# Nanobody designs against PTS sugar transporter subunit IIA

Target, PTS sugar transporter subunit IIA from Clostridia: MAGIQLHTDADLVEVSLEAETSEQVIRELGKRVLAKGYIDEEFIENLLAREKEFPTGLETVYPIAIPHVGGHCHKSFLAVAVLKKPVTFMAMEGTGKELDVRCVFLFGITDPQHQVEVLKKFIFAFREEENLKKIHEATEKNEILNILKTLLDDGLVVDNVVKEAKC

Starting nanobody, numbered sequentially along the chain: QVQLVESGGALVQPGGSLRLSCAASGFTISNAPSRWYRQAPGKEREWVAGMYLDELIISYEDSVKGRFTISRDDARNTVYLQMNSLKPEDTAVYYCNVWNGGAYWGQGTQVTVSS

Computed backbone of the complex, before any changes:
Amino acid sequence: MAGIQLHTDADLVEVSLEAETSEQVIRELGKRVLAKGYIDEEFIENLLAREKEFPTGLETVYPIAIPHVGGHCHKSFLAVAVLKKPVTFMAMEGTGKELDVRCVFLFGITDPQHQVEVLKKFIFAFREEENLKKIHEATEKNEILNILKTLLDDGLVVDNVVKEAKC
Amino acid sequence: QVQLVESGGALVQPGGSLRLSCAASGFTISNAPSRWYRQAPGKEREWVAGMYLDELIISYEDSVKGRFTISRDDARNTVYLQMNSLKPEDTAVYYCNVWNGGAYWGQGTQVTVSS
């Protein structure tokens, strides 16, 4: 594996996002990533089209969604929202099953050939439901960032970290 | 050009087996979610099985669980549906469906289960 790393920071993490629909969640996270210069606007529209046709809901004890597409991504990234209220995402199976999702992991990969590898590592990291529980219960962005760094290790780069007094 | 070609449909007796193939060209099939759908005469197209991220995301419609197996051969760029213990209600045209910058469908392959 080529040592793929996802970039994130506090601007790409939200601990209590209000939204009514999966489209609103994707647009809200997407505009934050766009503001970082990591994607083009076409990436957001492609995410919405993909989610409609091939949804990304995963049915776990704590259901999640993992919106992703290839193309128009200039830096590999991870954006995370814990939703104030559950929002409906459809299950990946394509059966039309509705999932009440509270945690959304939106990401992009610059090299689409590695997208499956990254997604598998991500899902494997969240196989233990306790990890999702900790993210759902977090009250600060840095709690989520620390949990993700622990789980993804060298697969995650946290940029623009607010430095504490003991640099 | 993106193309999906299903094959392997046939007439079989109840209890028989078939293996359907969905050969992809113009993209790498392992990079995309893949699904099998079927449509019986006069009915809506229904989802049968799905595969993404290899064995991490494999799922089946309830009526085919334990009888059908979805798999993939990356060297041949092909998704398969192994259908065992076939029943008359499995009679349908079977379609594969993938995402690659848009949804793509094959032309379908006819499976008929009859004595």

All structures and binding effects described here were computed, and none was measured.

## CDR1 and CDR3 around target Phe54

The predicted outcome of p.Pro33Phe/p.Arg35Phe/p.Trp99Tyr for engagement of the target was a large loss. All three original binder residues had rested against target Phe54, and the variant could not be placed reliably. The loss could not be assigned to any one change.

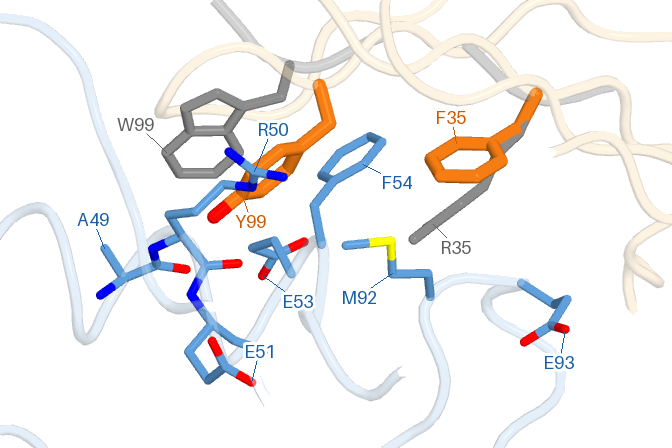
Binder p.Trp99Tyr and p.Arg35Phe overlaid on the earlier pose near target Arg50, Glu53 and Phe54, with old side chains gray, new ones orange and target residues blue. Dashes in these pictures mark polar contacts in a single prediction; a bond that most other predictions lack is treated as absent in the text.

When p.Trp99Ile was introduced, the computed verdict for binding was severe impairment. The binder's indole had covered target Ala49, Arg50, Glu53 and Phe54, whereas isoleucine gave no dependable pose. A small, branched side chain probably could not span that patch.

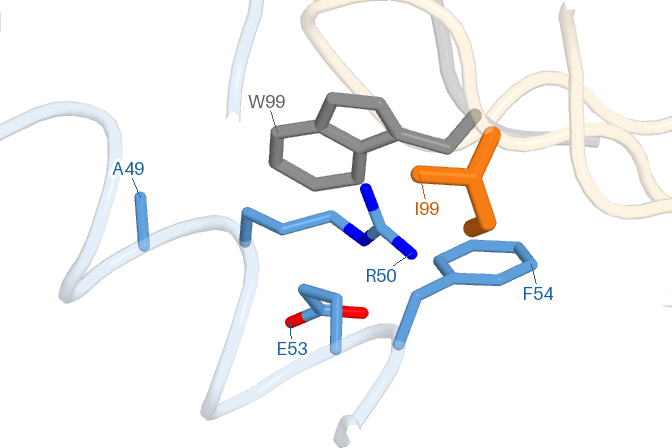
Binder p.Trp99Ile overlaid on the earlier pose beside target Ala49, Arg50, Glu53 and Phe54.

With p.Pro33Met, predicted binding got much worse. Binder Pro33 had lain against target Phe54, and the variant's position was uncertain. Proline's compact ring may both fit this spot and stiffen CDR1, which flexible methionine would not.

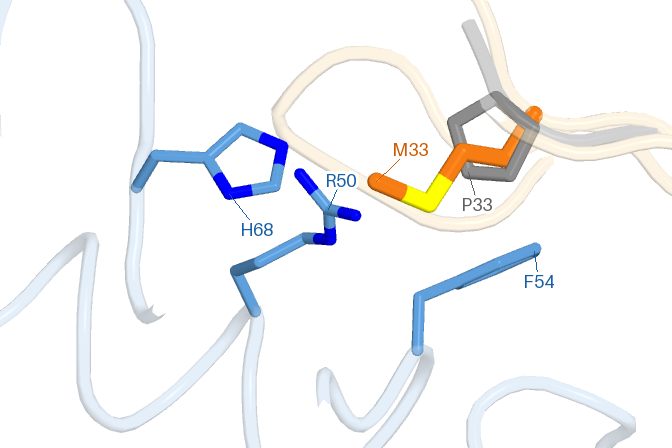
Binder p.Pro33Met overlaid on the earlier pose near target Arg50, Phe54 and His68.

Once the binder took on p.Asn97Met, its modelled engagement was impaired. Binder Asn97 had also touched target Phe54, but methionine yielded no trustworthy arrangement, perhaps because there was little room for a longer side chain.

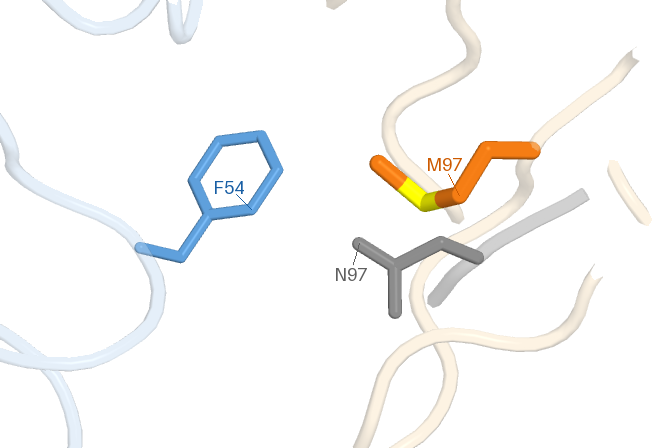
Binder p.Asn97Met beside target Phe54.

## CDR2 and neighboring CDR1 positions

The outcome of p.Tyr52Ile/p.Ile57Trp was a large predicted loss. Binder Tyr52 had hydrogen-bonded to target His68 and leaned on Leu119, while binder Ile57 met target Met92. No credible pose emerged to separate the two effects.

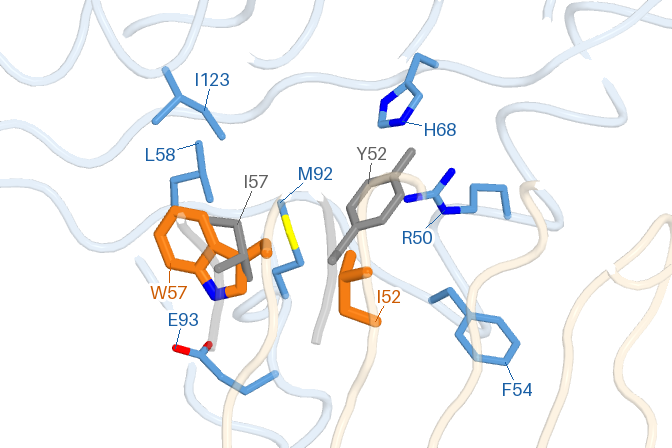
Binder p.Tyr52Ile and p.Ile57Trp near target Leu58, His68 and Met92.

Introducing p.Ser30Thr/p.Tyr52Trp impaired computed binding, and the complex was poorly defined. Binder Ser30 had only grazed target Val116, so the bulkier ring near target His68 was the likelier cause, although it was not tested alone.

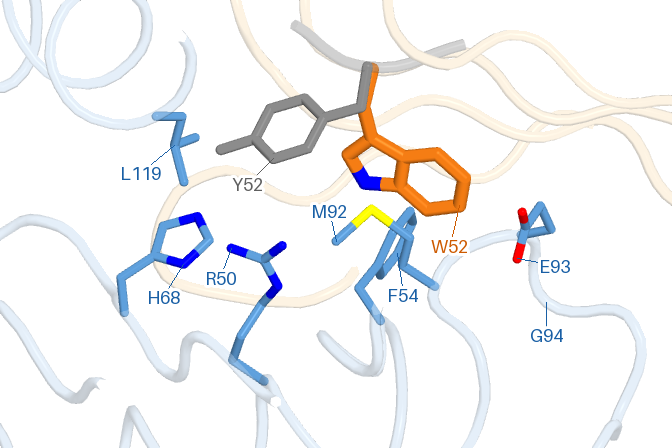
Binder p.Tyr52Trp near target Arg50, His68 and Leu119.

In the case of p.Arg35Gly, predicted binding got much worse. Binder Arg35 had hydrogen-bonded to the backbone of target Glu53 and Met92 and lain against Phe54. Glycine offered no side chain for either role, and the pose became unreliable.

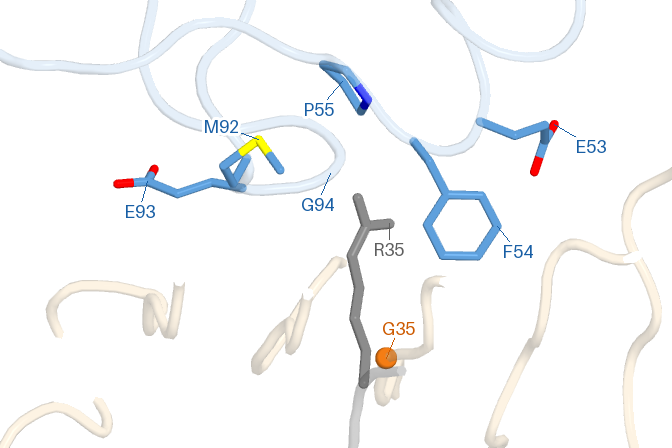
Binder p.Arg35Gly near target Glu53, Phe54 and Met92.

When the binder took on p.Ile57Trp alone, its predicted engagement was roughly preserved. The indole traded target Met92 for Leu58 and a hydrogen bond to Glu93, to which binder Tyr52 and Ser59 also bonded. Contacts with target His68, Leu119 and Val116 were lost, apparently offsetting these gains. This pointed to p.Tyr52Ile, alone or in combination, as the problem in the earlier pair.

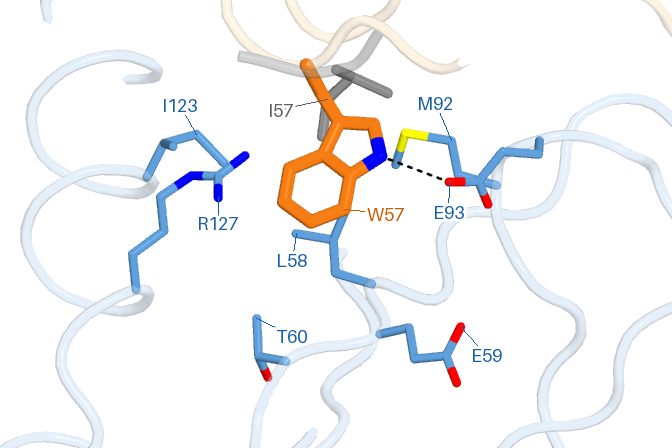
Binder p.Ile57Trp near target Leu58, Met92 and Glu93.

The computed outcome of p.Ser30Thr/p.Asn31Tyr was essentially no change. Binder Tyr31 settled against target Pro112, Gln113 and Val116, which asparagine had merely brushed, while binder Thr30 held no lasting contact. Binder Ala103 reached target Glu53, but CDR2 lost its hold on target His68, Leu119 and Val116.

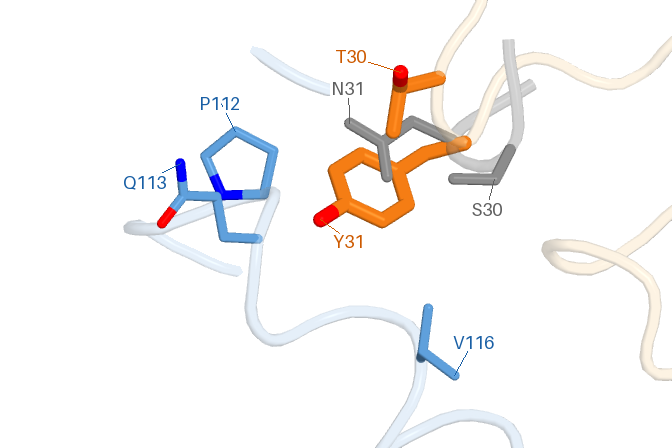
Binder p.Ser30Thr and p.Asn31Tyr beside target Pro112, Gln113 and Val116.

With p.Arg35Trp/p.Leu53Asn introduced, the predicted verdict was severe impairment, with no well-defined complex. The pair replaced the arginine that bonded to the target backbone and a leucine that touched target Val116, Leu119 and Lys120. Either added bulk or lost hydrophobic contact could have been responsible.

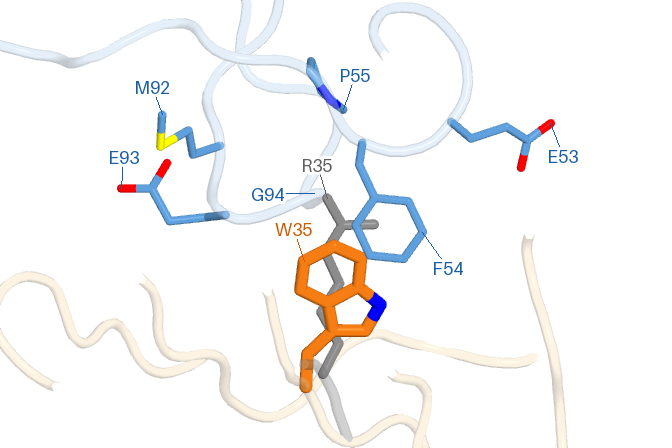
Binder p.Arg35Trp overlaid on the earlier pose near target Glu53, Phe54 and Met92.

For p.Arg35Tyr, modelled binding got much worse, and placement was again doubtful. A large, rigid ring probably fitted poorly where the binder's arginine had threaded between target Phe54 and Met92.

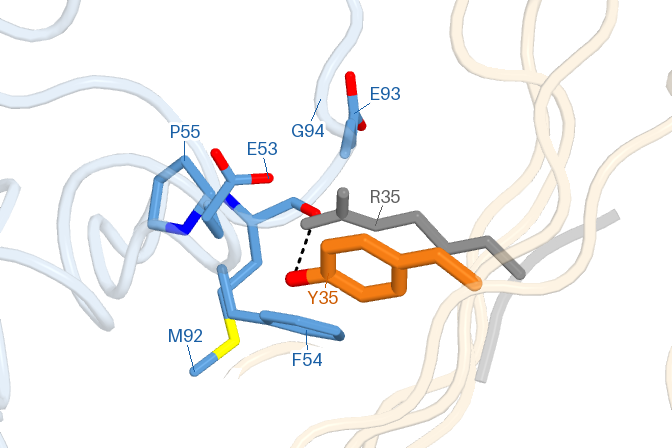
Binder p.Arg35Tyr near target Glu53, Phe54 and Met92.

After the binder took on p.Leu56Glu, its expected engagement was impaired. The leucine had rested against target Lys120. Glutamate might have paired with that lysine, but no convincing pose resulted, suggesting that nonpolar contact mattered more here than opposite charge.

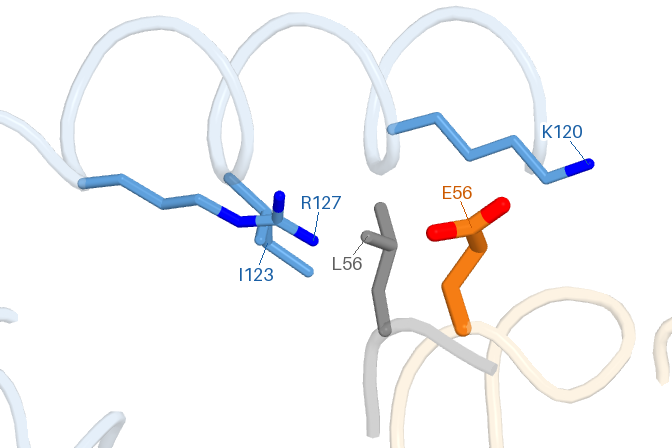
Binder p.Leu56Glu near target Lys120, Ile123 and Arg127.

The outcome of p.Asn31Tyr/p.Tyr52Pro/p.Ile57Leu was little predicted change. Binder Tyr31 spread over target Pro112, Gln113, Gln115 and Val116, hydrogen-bonding to the backbone of the first two, and binder Leu57 added target Leu58 and Ile123. Binder Pro52 exchanged target His68 and Leu119 for Met92, and binder Leu53 left target Val116. The starting design remained the current lead.

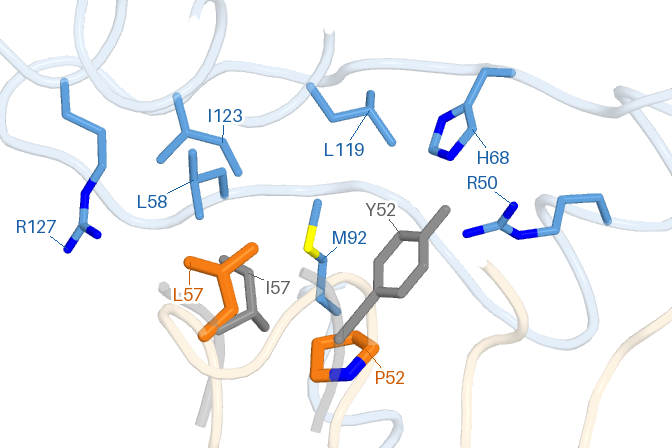
Binder p.Tyr52Pro and p.Ile57Leu near target Leu58, His68, Met92 and Ile123.

## CDR2 and CDR3 around target Arg50

When p.Tyr52Asp was introduced, the computed verdict for binding was a large improvement. Like the tyrosine, binder Asp52 hydrogen-bonded to target His68, but it also formed a salt bridge with target Arg50 and touched Met92. The new charge pair probably outweighed the lost contacts with target Leu119 and Val116. This design became the current lead.

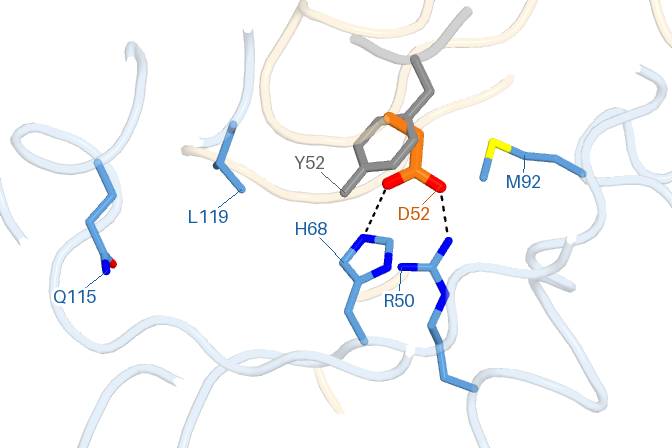
Binder p.Tyr52Asp beside target Arg50, His68 and Met92.

With p.Trp99Asn, predicted binding got much worse than in the current lead. Binder Asn99 kept target Phe54 but lost Ala49, Arg50 and Glu53, and a new salt bridge between binder Glu55 and target Lys120 did not compensate. As with isoleucine, the indole's broad surface appeared to be missed.

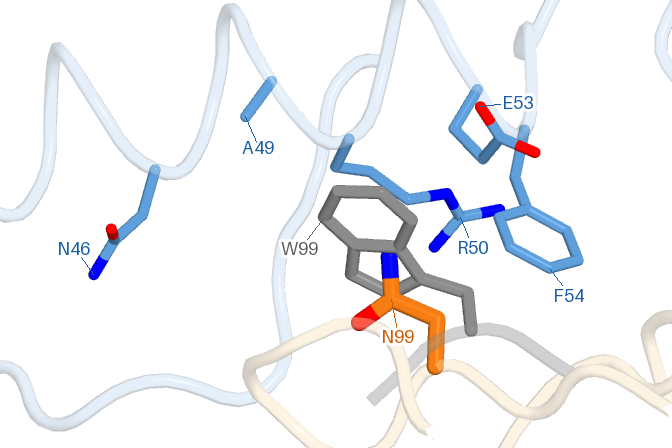
Binder p.Trp99Asn near target Ala49, Arg50, Glu53 and Phe54.

When the binder took on p.Glu55Gly/p.Asn100Tyr, its modelled engagement was enhanced. Neither position touched the target consistently before or after, so the contacts did not explain the gain. Both changes were carried into the current lead.

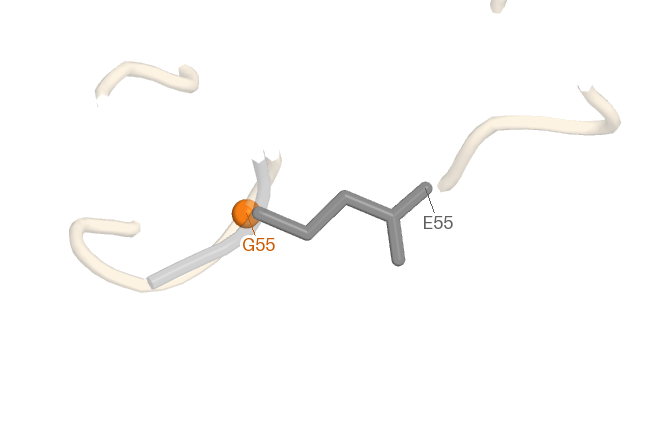
Binder p.Glu55Gly, with no target residue close enough to be drawn.

## CDR1 and CDR2 around target Met92

The predicted outcome of p.Ser30Arg/p.Arg35His/p.Ser59Leu was an improvement. Binder Arg30 gained contact with target Gln113, and binder Leu59 reached target Met92 as well as Glu93. Binder His35 stayed against target Phe54 without the arginine's backbone hydrogen bonds, which were therefore dispensable in this setting. Its small ring may have fitted where larger ones had not. No single change could be credited, and all three joined the current lead.

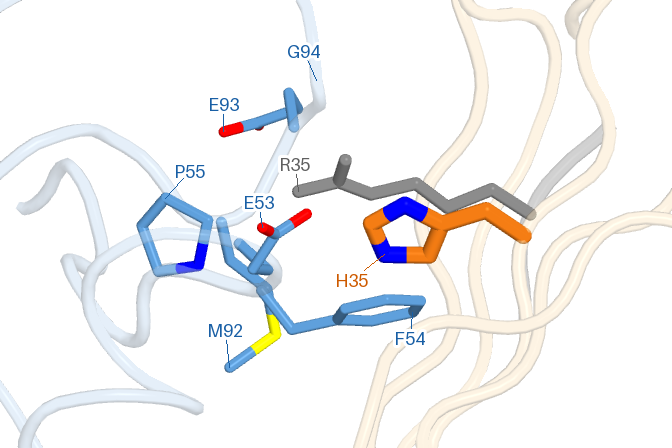
Binder p.Arg35His near target Glu53, Phe54 and Met92.

When the reversion p.Asp52Tyr was introduced, the computed verdict was severe impairment. The carboxylate that had engaged target Arg50 and His68 was gone, and no reliable pose remained. This supported the importance of the salt bridge, and the current lead kept Asp52.

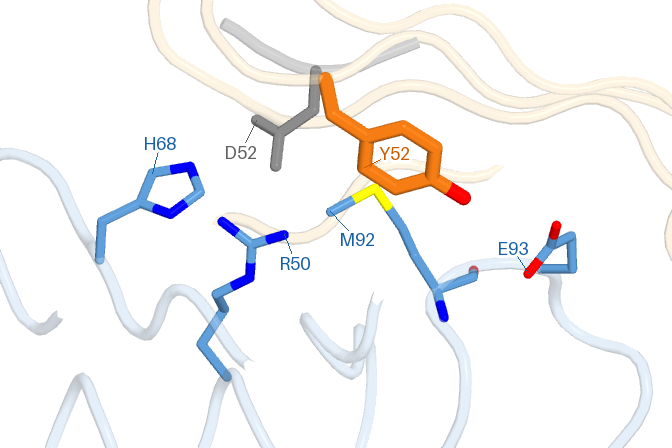
Binder p.Asp52Tyr overlaid on the earlier pose near target Arg50, His68 and Met92.

## The interface as a whole

The best design carried p.Ser30Arg/p.Arg35His/p.Tyr52Asp/p.Glu55Gly/p.Ser59Leu/p.Asn100Tyr. It was predicted to bind far better than the starting nanobody, with a confidently modelled interface.

Final sequence: QVQLVESGGALVQPGGSLRLSCAASGFTIRNAPSHWYRQAPGKEREWVAGMDLDGLIILYEDSVKGRFTISRDDARNTVYLQMNSLKPEDTAVYYCNVWYGGAYWGQGTQVTVSS

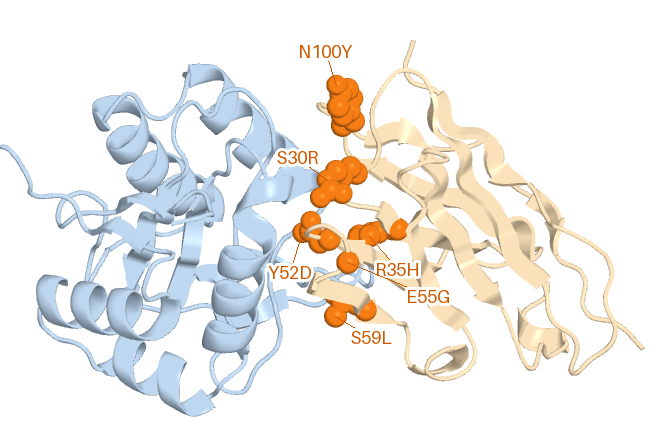
The final complex, with the target pale blue, the binder pale orange and side chains that differ from the start as orange spheres.

The predictions favored a short acidic side chain at binder position 52, facing target Arg50 and His68, and tryptophan at 99, covering target Ala49, Arg50, Glu53 and Phe54. Around target Phe54, they favored binder Pro33 and Asn97, with histidine or arginine at 35.

Nonpolar CDR2 residues supplied much of the remaining modelled interface. Binder Leu53 met target His68, Phe107 and Ile123, and binder Leu56 met target Leu119 and Lys120, with a backbone hydrogen bond to Arg127. Binder Ile57 and Leu59 flanked target Met92, while framework Trp47 lay along target Glu93 to Thr95. Binder positions 31 and 57 accepted larger rings without net gain.

The predictions argued against smaller residues at binder position 99, methionine at 33 or 97, glycine or large aromatic rings at 35, glutamate at 56, and giving up the aspartate at 52.